User: I have a 91-residue minibinder and its target, a peptidase from Pseudomonadota. How does the starting design sit?

Target: MSACAGSEPFALQVIGNSMMPEFPDGCIVIIEPDGVIKDGSYVVADTDEEVLLRRARTDGNKWWLEALEPGHPDIPSPGPTSMRGLVIQRAGRRRKDRKYYL

Starting binder: GNRLLGPFPKNGKEYLEGLQKQGASDEQVAELFYANLNYIADRAKSRKDLERKLKKQVRDMKKDVKELPPELAKEYLRIFLKVVKEVLKEN

Modelled complex:
């Protein structure tokens, strides 16, 4: 099966508090599957056990995934190839309440 | 740790199947559809472009719901069409 090139952005709801205060429980984010991931990007990433919203970090050699809330261990990452998409918007009912990331 | 409501889909069919498998409520489904369609609306270049994009979304949704049990397909399509009308009204 060929890769699904050009998939359109899609919405996910955040559940839990590990990305407080930036992504409160229940907020909705728009994910770009083909987004360019760099240090500080918010991403949807696979881990061994689950798919998570995290901040991707790199020092140029290694990648890891951070929660924003204290008390969540960093998770080593192979890098962007293991990340399923880039958060490009935090949704809101009114345009002024929508935050764009890139 | 955090989890995400919604699948990690390759296409619209997998997205809807994931919502069903995760037991998403009608309210959650409506809010996800609303956020996605508003993102599309924010990027539209004109009213005509918005109408073209939303027509495509309706066509795709009608195809994608066929993979769901019939009663759920009808419900998701009903919710989706209601949200489309709301987005058109707001723009």
């Amino acid at each position: 099966m060929s890769a699904c090139a050009g998939s359109e952005p899609f919405a996910l709801q955040v559940i839990g508090n590990s990305m407080m205060p930036e992504f409160p429980d229940g907020c909705i984010v728009i994910i770009e599957p083909d987004g360019v991931i760099k240090d500080g990007s918010y991403v949807v990433a696979d881990t061994d056990e689950e798919v998570l919203l995290r901040r991707a970090r790199t020092d140029g050699n290694k990648w890891w995934l951070e929660a924003l809330e204290p008390g969540h261990p960093d998770i080593p990452s192979p890098g962007p190839t293991s990340m399923r998409g880039l958060v490009i918007q935090r949704a809101g009912r009114r345009r002024k309440d929508r935050k764009y990331y890139l | 740790g955090n989890r995400l409501l919604g699948p990690f889909p390759k296409n619209g069919k997998e997205y809807l199947e994931g919502l069903q498998k995760q037991g998403a409520s009608d309210e959650q489904v409506a809010e996800l559809f609303y956020a996605n369609l508003n993102y599309i609306a924010d990027r539209a270049k004109s009213r005509k472009d918005l109408e073209r994009k939303l027509k495509k979304q309706v066509r795709d949704m009608k195809k994608d719901v066929k993979e769901l049990p019939p009663e759920l397909a009808k419900e998701y399509l009903r919710i989706f069409l209601k949200v489309v009308k709301e987005v058109l009204k707001e723009n």

Expert: Every structure and binding outcome here comes from prediction, and none is measured. The binder's short strand pairs with the backbone of target Gln13 and Ile15, placing binder Leu4 among target Leu12, Val14, Val44 and Leu53. The following loop and first helix cover target Phe10. Along the binder's second helix, Leu32, Ala35 and Tyr39 lie across a hydrophobic patch around target Ile28 and Ile30, while binder Asp42 forms salt bridges with target Arg95 and Arg98.

User: What happens on swapping binder tyrosine 34 to phenylalanine and asparagine 36 to proline?

Expert: This variant is a far poorer predicted binder, so the starting design stays. Both swaps are in the second helix. Phe34 still rests against target Arg93 but loses the hydrogen bond, and Pro36 touches target Ala11 instead of bonding to the backbone of target Pro9. Proline may distort the helix, though neither swap is tested alone.

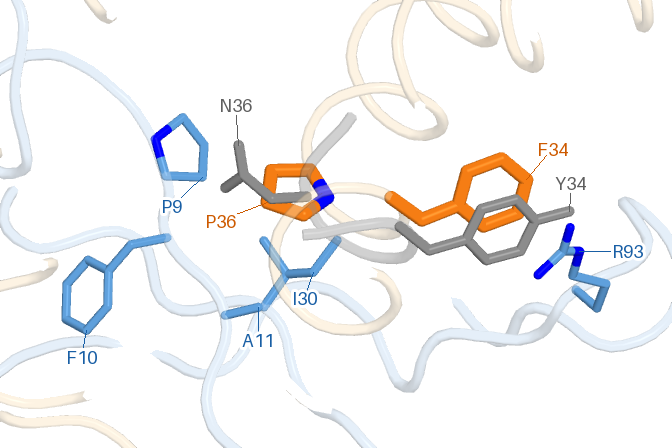
Tyrosine 34 to phenylalanine and asparagine 36 to proline, with old side chains gray, new ones orange, and target Pro9, Phe10, Ala11, Ile30 and Arg93 blue. In every panel, a dashed line is a polar contact in that particular model; the description keeps to bonds found in a majority of the models.

User: What about glycine 6 to tryptophan with lysine 56 to tyrosine?

Expert: The pair is a large predicted loss and is dropped. Gly6, in the loop after the strand, grazes target Leu12, whereas Trp6 finds no stable partner. In the third helix, Tyr56 gives up lysine's salt bridge to target Glu8. Either the lost charge pair or the added bulk could be responsible.

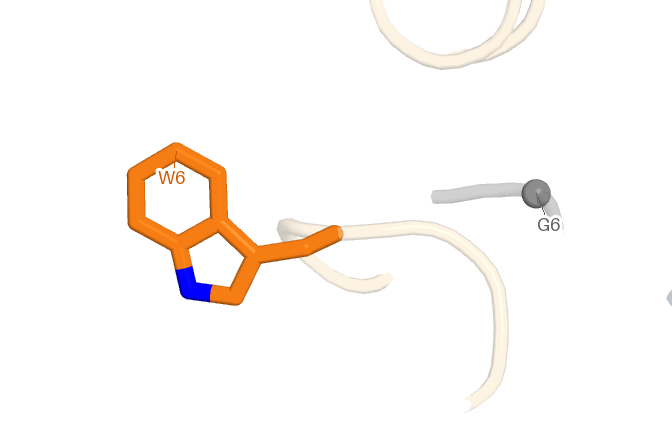
Glycine 6 to tryptophan, with the old binder overlaid on the new pose and no target residue near enough to draw.

User: And phenylalanine 8 to proline with asparagine 38 to alanine?

Expert: This ranks higher and becomes the best design so far. Pro8 keeps the loop's contacts with target Phe10, Val44 and Arg84, adds Val51, and hydrogen-bonds to Arg84 through its backbone. In the second helix, Ala38 largely releases target Arg98. Proline may settle the loop into a closer fit, but the credit belongs to the pair.

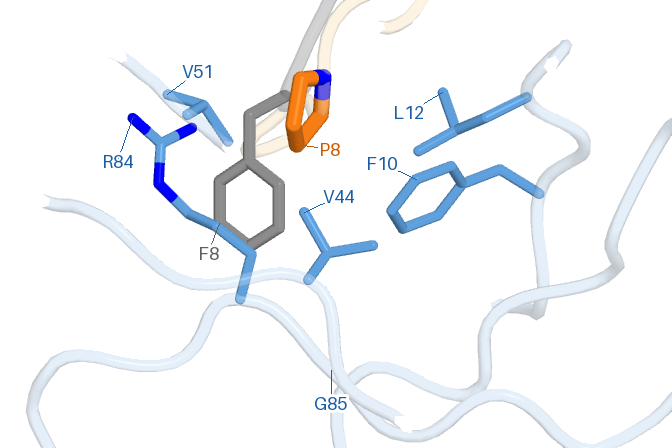
Phenylalanine 8 to proline, among target Phe10, Val44, Val51 and Arg84.

User: How about aspartate 42 to tryptophan with aspartate 64 to tyrosine?

Expert: Together they are expected to reduce affinity, and neither is kept. Trp42 leans on target Tyr100 but forfeits the hydrogen bond to it and the salt bridges to target Arg95 and Arg98. Tyr64, in the third helix, gains bonds to the backbone of target Ser2 and Ala3. Those probably cannot make up for removing an acid beside the arginines.

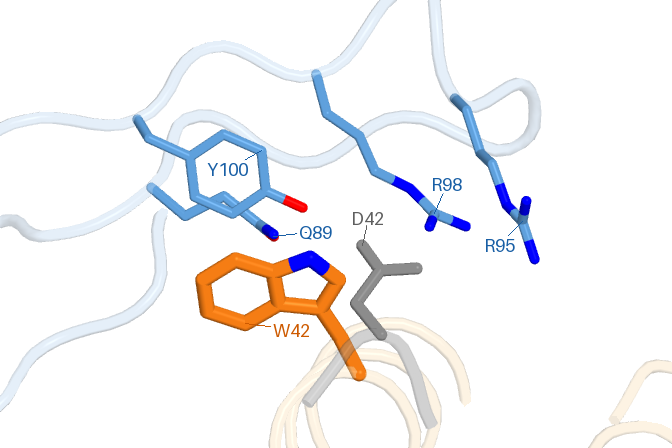
Aspartate 42 to tryptophan, beside target Gln89, Arg95, Arg98 and Tyr100.

User: What does lysine 10 to glycine do?

Expert: It ranks about level with the best design so far and is not adopted. Lys10, in the loop, has no lasting target contact. Glycine adds a backbone hydrogen bond with target Gly6, while binder Asn2 loses one to target Asn17.

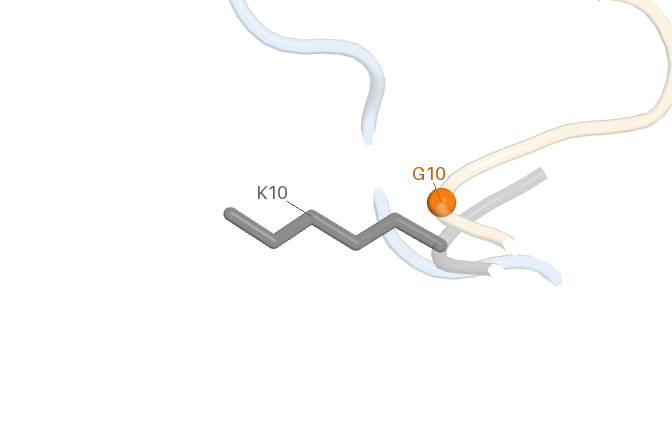
Lysine 10 to glycine, with no target residue close enough to show.

User: Suppose we swap arginine 3 to valine and proline 8 to methionine?

Expert: Predicted binding hardly changes, so Arg3 and Pro8 stay. In the strand, Val3 trades a backbone bond with target Ile15 for nonpolar contact with target Leu12 and Val44. Met8 keeps proline's neighbours but loses the backbone bond to target Arg84. The gains and losses may cancel.

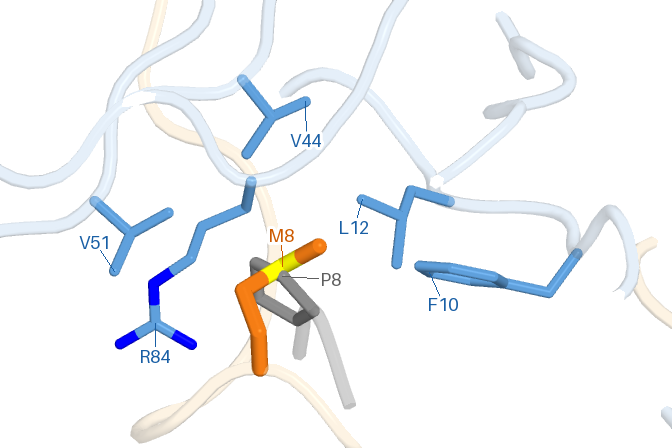
Proline 8 to methionine, near target Phe10, Val44, Val51 and Arg84.

User: What about glycine 6 to proline?

Expert: It is a predicted gain, joining Pro8 and Ala38 in the best design so far. Where glycine only brushes target Ala11 and Leu12, proline sits against Leu12. Its compact ring plausibly suits this nonpolar spot and stiffens the loop, outweighing some contacts lost around the binder's strand.

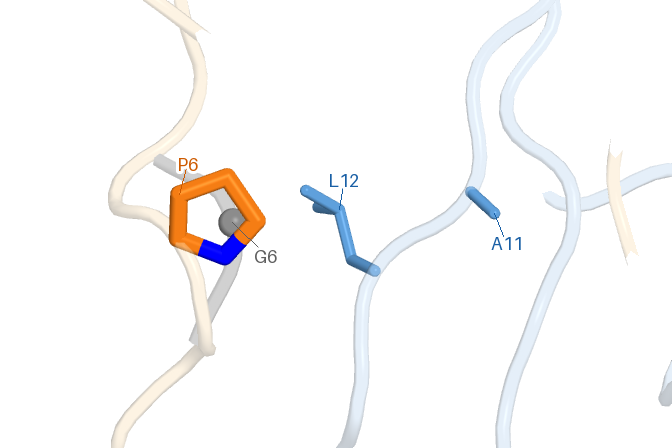
Glycine 6 to proline, beside target Ala11 and Leu12.

User: And lysine 10 to glutamine?

Expert: The ranking holds steady, and lysine stays. Lys10 skims target Gly6, and glutamine adds only faint contacts with target Cys4, Ala5 and Arg84. Together with the glycine variant, this suggests the side chain matters little.

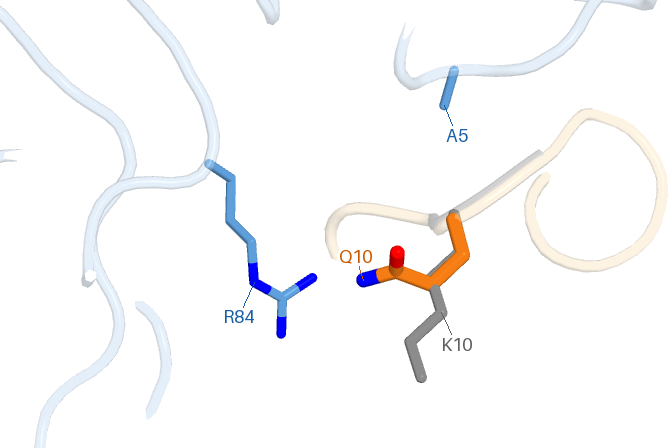
Lysine 10 to glutamine, near target Ala5 and Arg84.

User: How do proline 9 to phenylalanine and asparagine 91 to tryptophan fare?

Expert: They bring no clear predicted gain or loss and are set aside. Phe9 keeps the loop against target Phe10 and reaches Ala5, but binder Pro8 loses its contact with target Val44 and its bond to Arg84. At the binder's tail, Asn91 grazes target Arg95, while Trp91 has no regular partner.

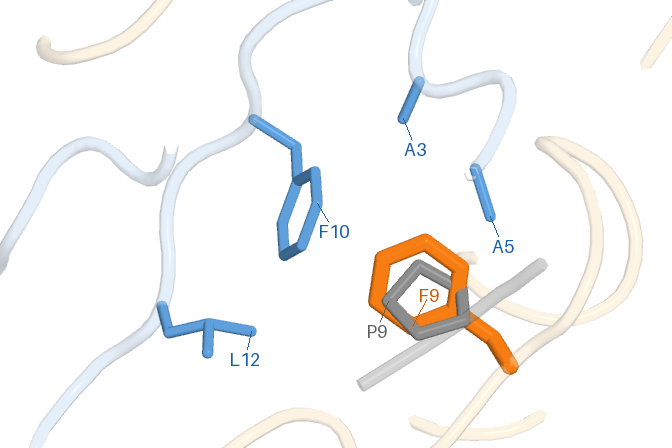
Proline 9 to phenylalanine, with target Ala3, Ala5, Phe10 and Leu12.

User: What about glutamine 57 to lysine?

Expert: Expected affinity is about the same, so glutamine remains. From the third helix, Gln57 hydrogen-bonds to target Glu8 and the backbone of target Met1. Lysine replaces these with a salt bridge to Glu8, apparently an even trade.

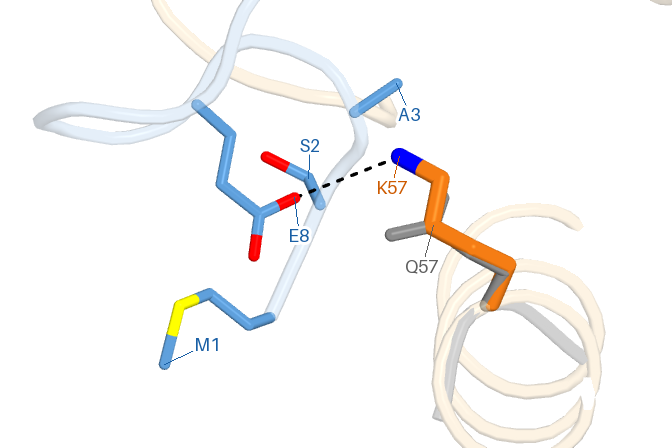
Glutamine 57 to lysine, near target Met1, Ser2, Ala3 and Glu8.

User: And tyrosine 34 to tryptophan?

Expert: This is a comparable predicted binder and is not retained. The larger ring keeps tyrosine's contact with target Arg93 and extends to Gly92. Covering more of this target loop seems to add little.

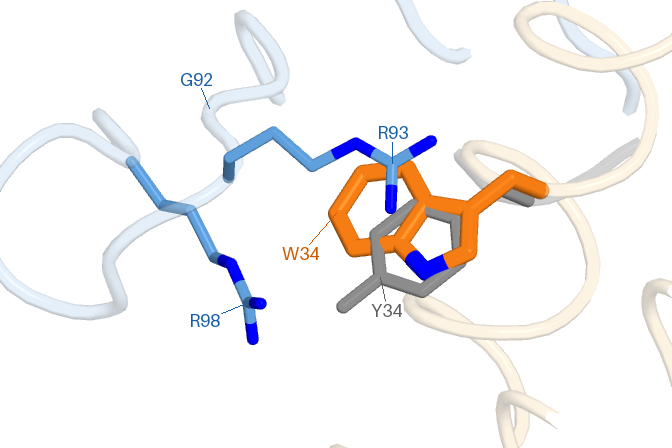
Tyrosine 34 to tryptophan, beside target Gly92, Arg93 and Arg98.

User: What comes of glutamate 86 to tryptophan?

Expert: Its rank is essentially unchanged, and glutamate stays. Glu86, in the fourth helix, only just reaches target Arg93, and tryptophan makes no consistent contact. The position appears too peripheral to matter.

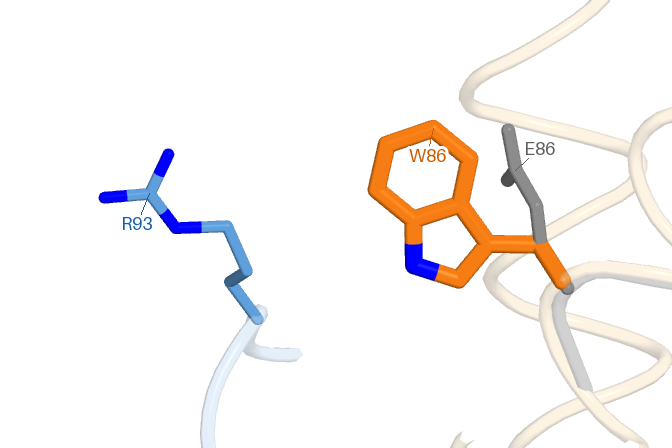
Glutamate 86 to tryptophan, shown with target Arg93.

User: How about leucine 5 to glutamine with glutamate 31 to aspartate?

Expert: The prediction is neutral, and both are left out. Gln5 preserves the strand's backbone pairing with target Gln13 and adds a hydrogen bond to that residue, but binder Gln28 loses its own. One bond may simply replace another. In the second helix, Glu31 brushes target Ile28 and Arg93, and the shorter aspartate only Ile28.

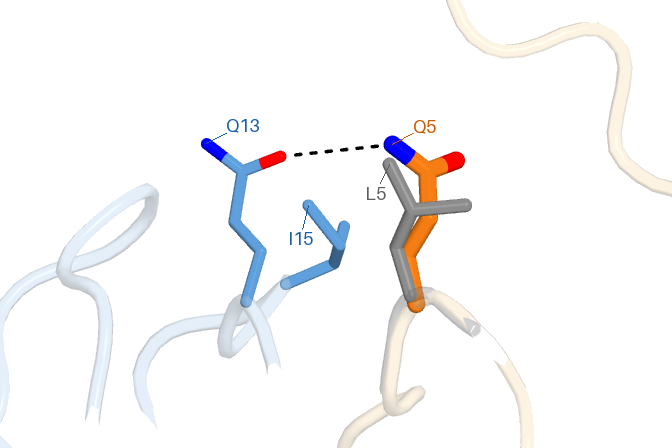
Leucine 5 to glutamine, alongside target Gln13 and Ile15.

User: And aspartate 64 to glutamine?

Expert: It ranks alongside the best design so far without replacing it. A glancing contact with target Met1 becomes a hydrogen bond to its backbone. Binder Gln57 meanwhile loses its bond to that backbone, which may offset the addition.

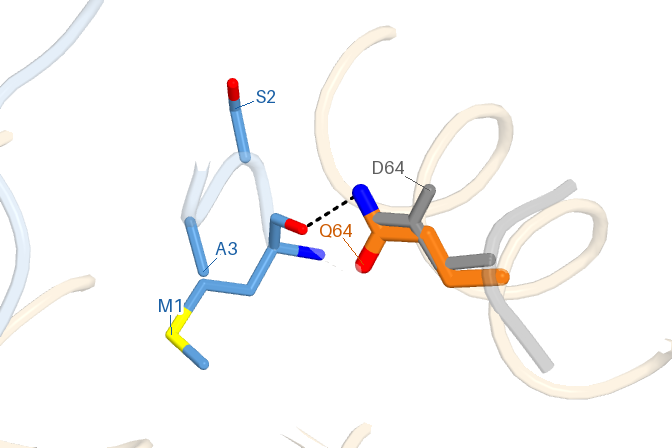
Aspartate 64 to glutamine, near target Met1, Ser2 and Ala3.

User: What does asparagine 2 to serine do?

Expert: Modelled binding is much the same, and asparagine is kept. Just before the strand, Asn2 lies against target Val14, Gly16 and Ser18 and hydrogen-bonds to Ser18. Serine covers less surface but still bonds to Ser18, so a small polar residue seems sufficient.

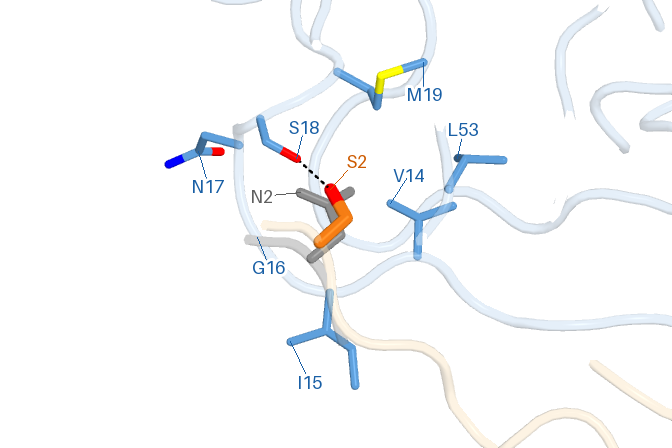
Asparagine 2 to serine, by target Val14, Gly16 and Ser18.

User: What about aspartate 42 to glutamate?

Expert: It is expected neither to enhance nor to reduce affinity, so aspartate stays. Glutamate preserves the salt bridges to target Arg95 and Arg98 and the bond to Tyr100, adding one to Gln89, while binder Ala35 and Tyr39 lose some contact. Set beside the tryptophan variant, this suggests that charge matters more than length.

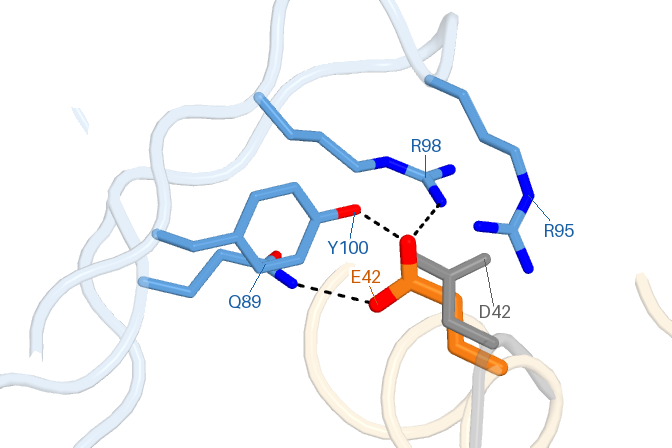
Aspartate 42 to glutamate, among target Gln89, Arg95, Arg98 and Tyr100.

User: And asparagine 36 to isoleucine?

Expert: The variant ranks about equal and is not carried forward. Isoleucine turns asparagine's light contacts with target Met1, Pro9, Phe10 and Ile30 into close nonpolar ones, and the contacts do not explain why that brings no gain. The tolerance does suggest that the earlier loss involving this position owes more to proline than to removing asparagine.

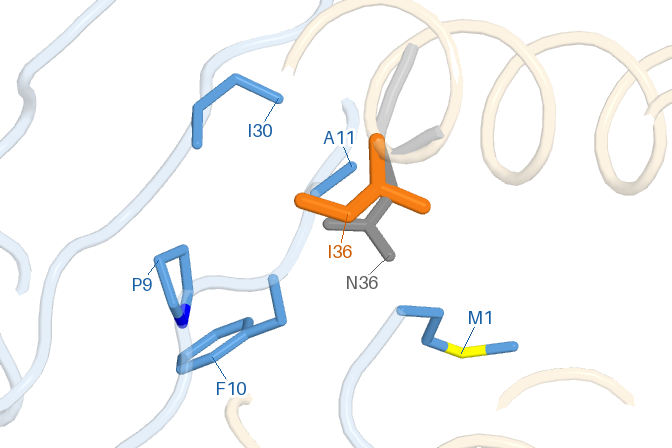
Asparagine 36 to isoleucine, facing target Met1, Pro9, Phe10, Ala11 and Ile30.

User: How does tyrosine 39 to asparagine fare?

Expert: There is little predicted change, and tyrosine remains. Its ring spans target Pro9, Ile30, Ile88 and Tyr100. Asparagine keeps only Ile30 but hydrogen-bonds to target Gln89, which may compensate for the lost ring.

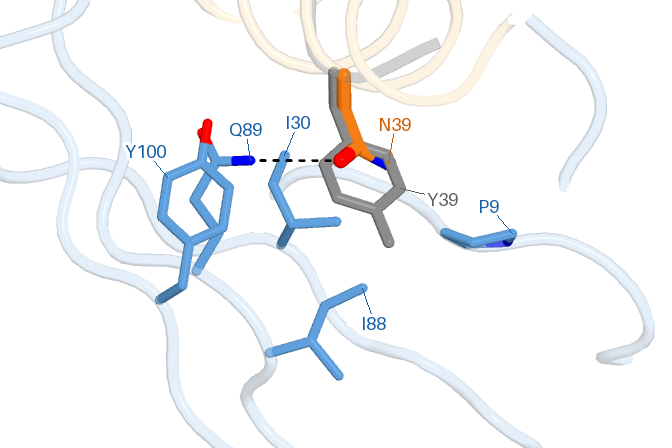
Tyrosine 39 to asparagine, with target Pro9, Ile30, Ile88, Gln89 and Tyr100.

User: What about proline 6 to leucine with proline 8 to tryptophan?

Expert: This is a poorer predicted binder, so both prolines stay. Leu6 still meets target Leu12. Trp8 reaches target Phe10, Leu12 and Ile31 but loses Val51 and the backbone bond to Arg84, and binder Leu4 slips off target Val14. A bulkier, more flexible loop may fit less well, though the swaps cannot be separated.

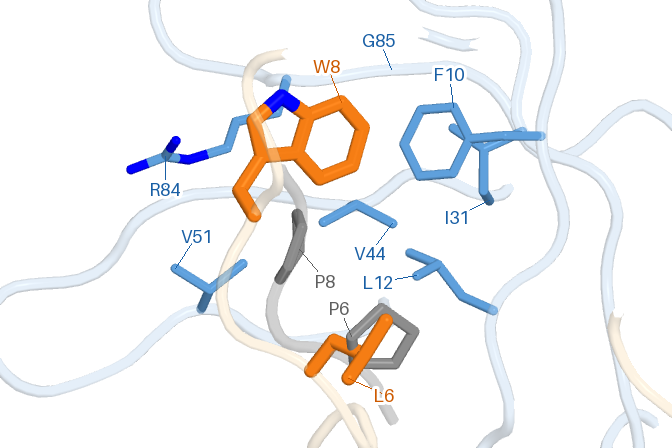
Proline 6 to leucine and proline 8 to tryptophan, among target Phe10, Leu12, Ile31, Val44, Val51 and Arg84.

User: Which design is best overall?

Expert: It combines glycine 6 to proline, phenylalanine 8 to proline and asparagine 38 to alanine. It ranks far higher than the start, and its interface is predicted with confidence.

Final binder: GNRLLPPPPKNGKEYLEGLQKQGASDEQVAELFYANLAYIADRAKSRKDLERKLKKQVRDMKKDVKELPPELAKEYLRIFLKVVKEVLKEN

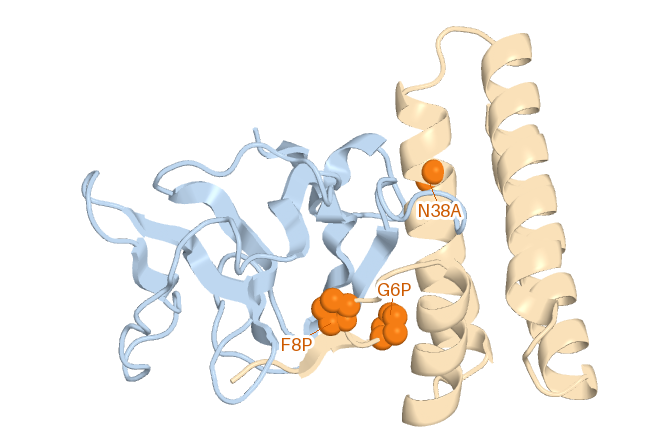
The final complex, with the target pale blue, the binder pale orange and the side chains that differ from the start as orange spheres.

User: So what does this target want from a binder?

Expert: The predictions favor a strand whose backbone at binder positions 3 and 5 pairs with target Ile15 and Gln13, with hydrophobic Leu4 between them. The following loop does best with proline at 6, against target Leu12, and proline at 8, by target Val44, Val51 and Arg84, although one variant with methionine at 8 holds level.

Binder Tyr15, Leu32 and Ala35 supply nonpolar contact around target Phe10, Ala11 and Ile28, though no swap tests them. An acid of either length at binder position 42 suits target Arg95 and Arg98, and binder Lys56 complements target Glu8. Binder positions 2, 10, 34, 39, 57, 64 and 86 accept the single swaps tried without benefit.

The predictions disfavor proline within the second helix, tryptophan at 6 or 8, and aromatic replacements for the charges at 42 and 56, although each warning rests on paired swaps. Overall, they favor a compact loop and preserved charge pairs over larger side chains that merely touch more of the target.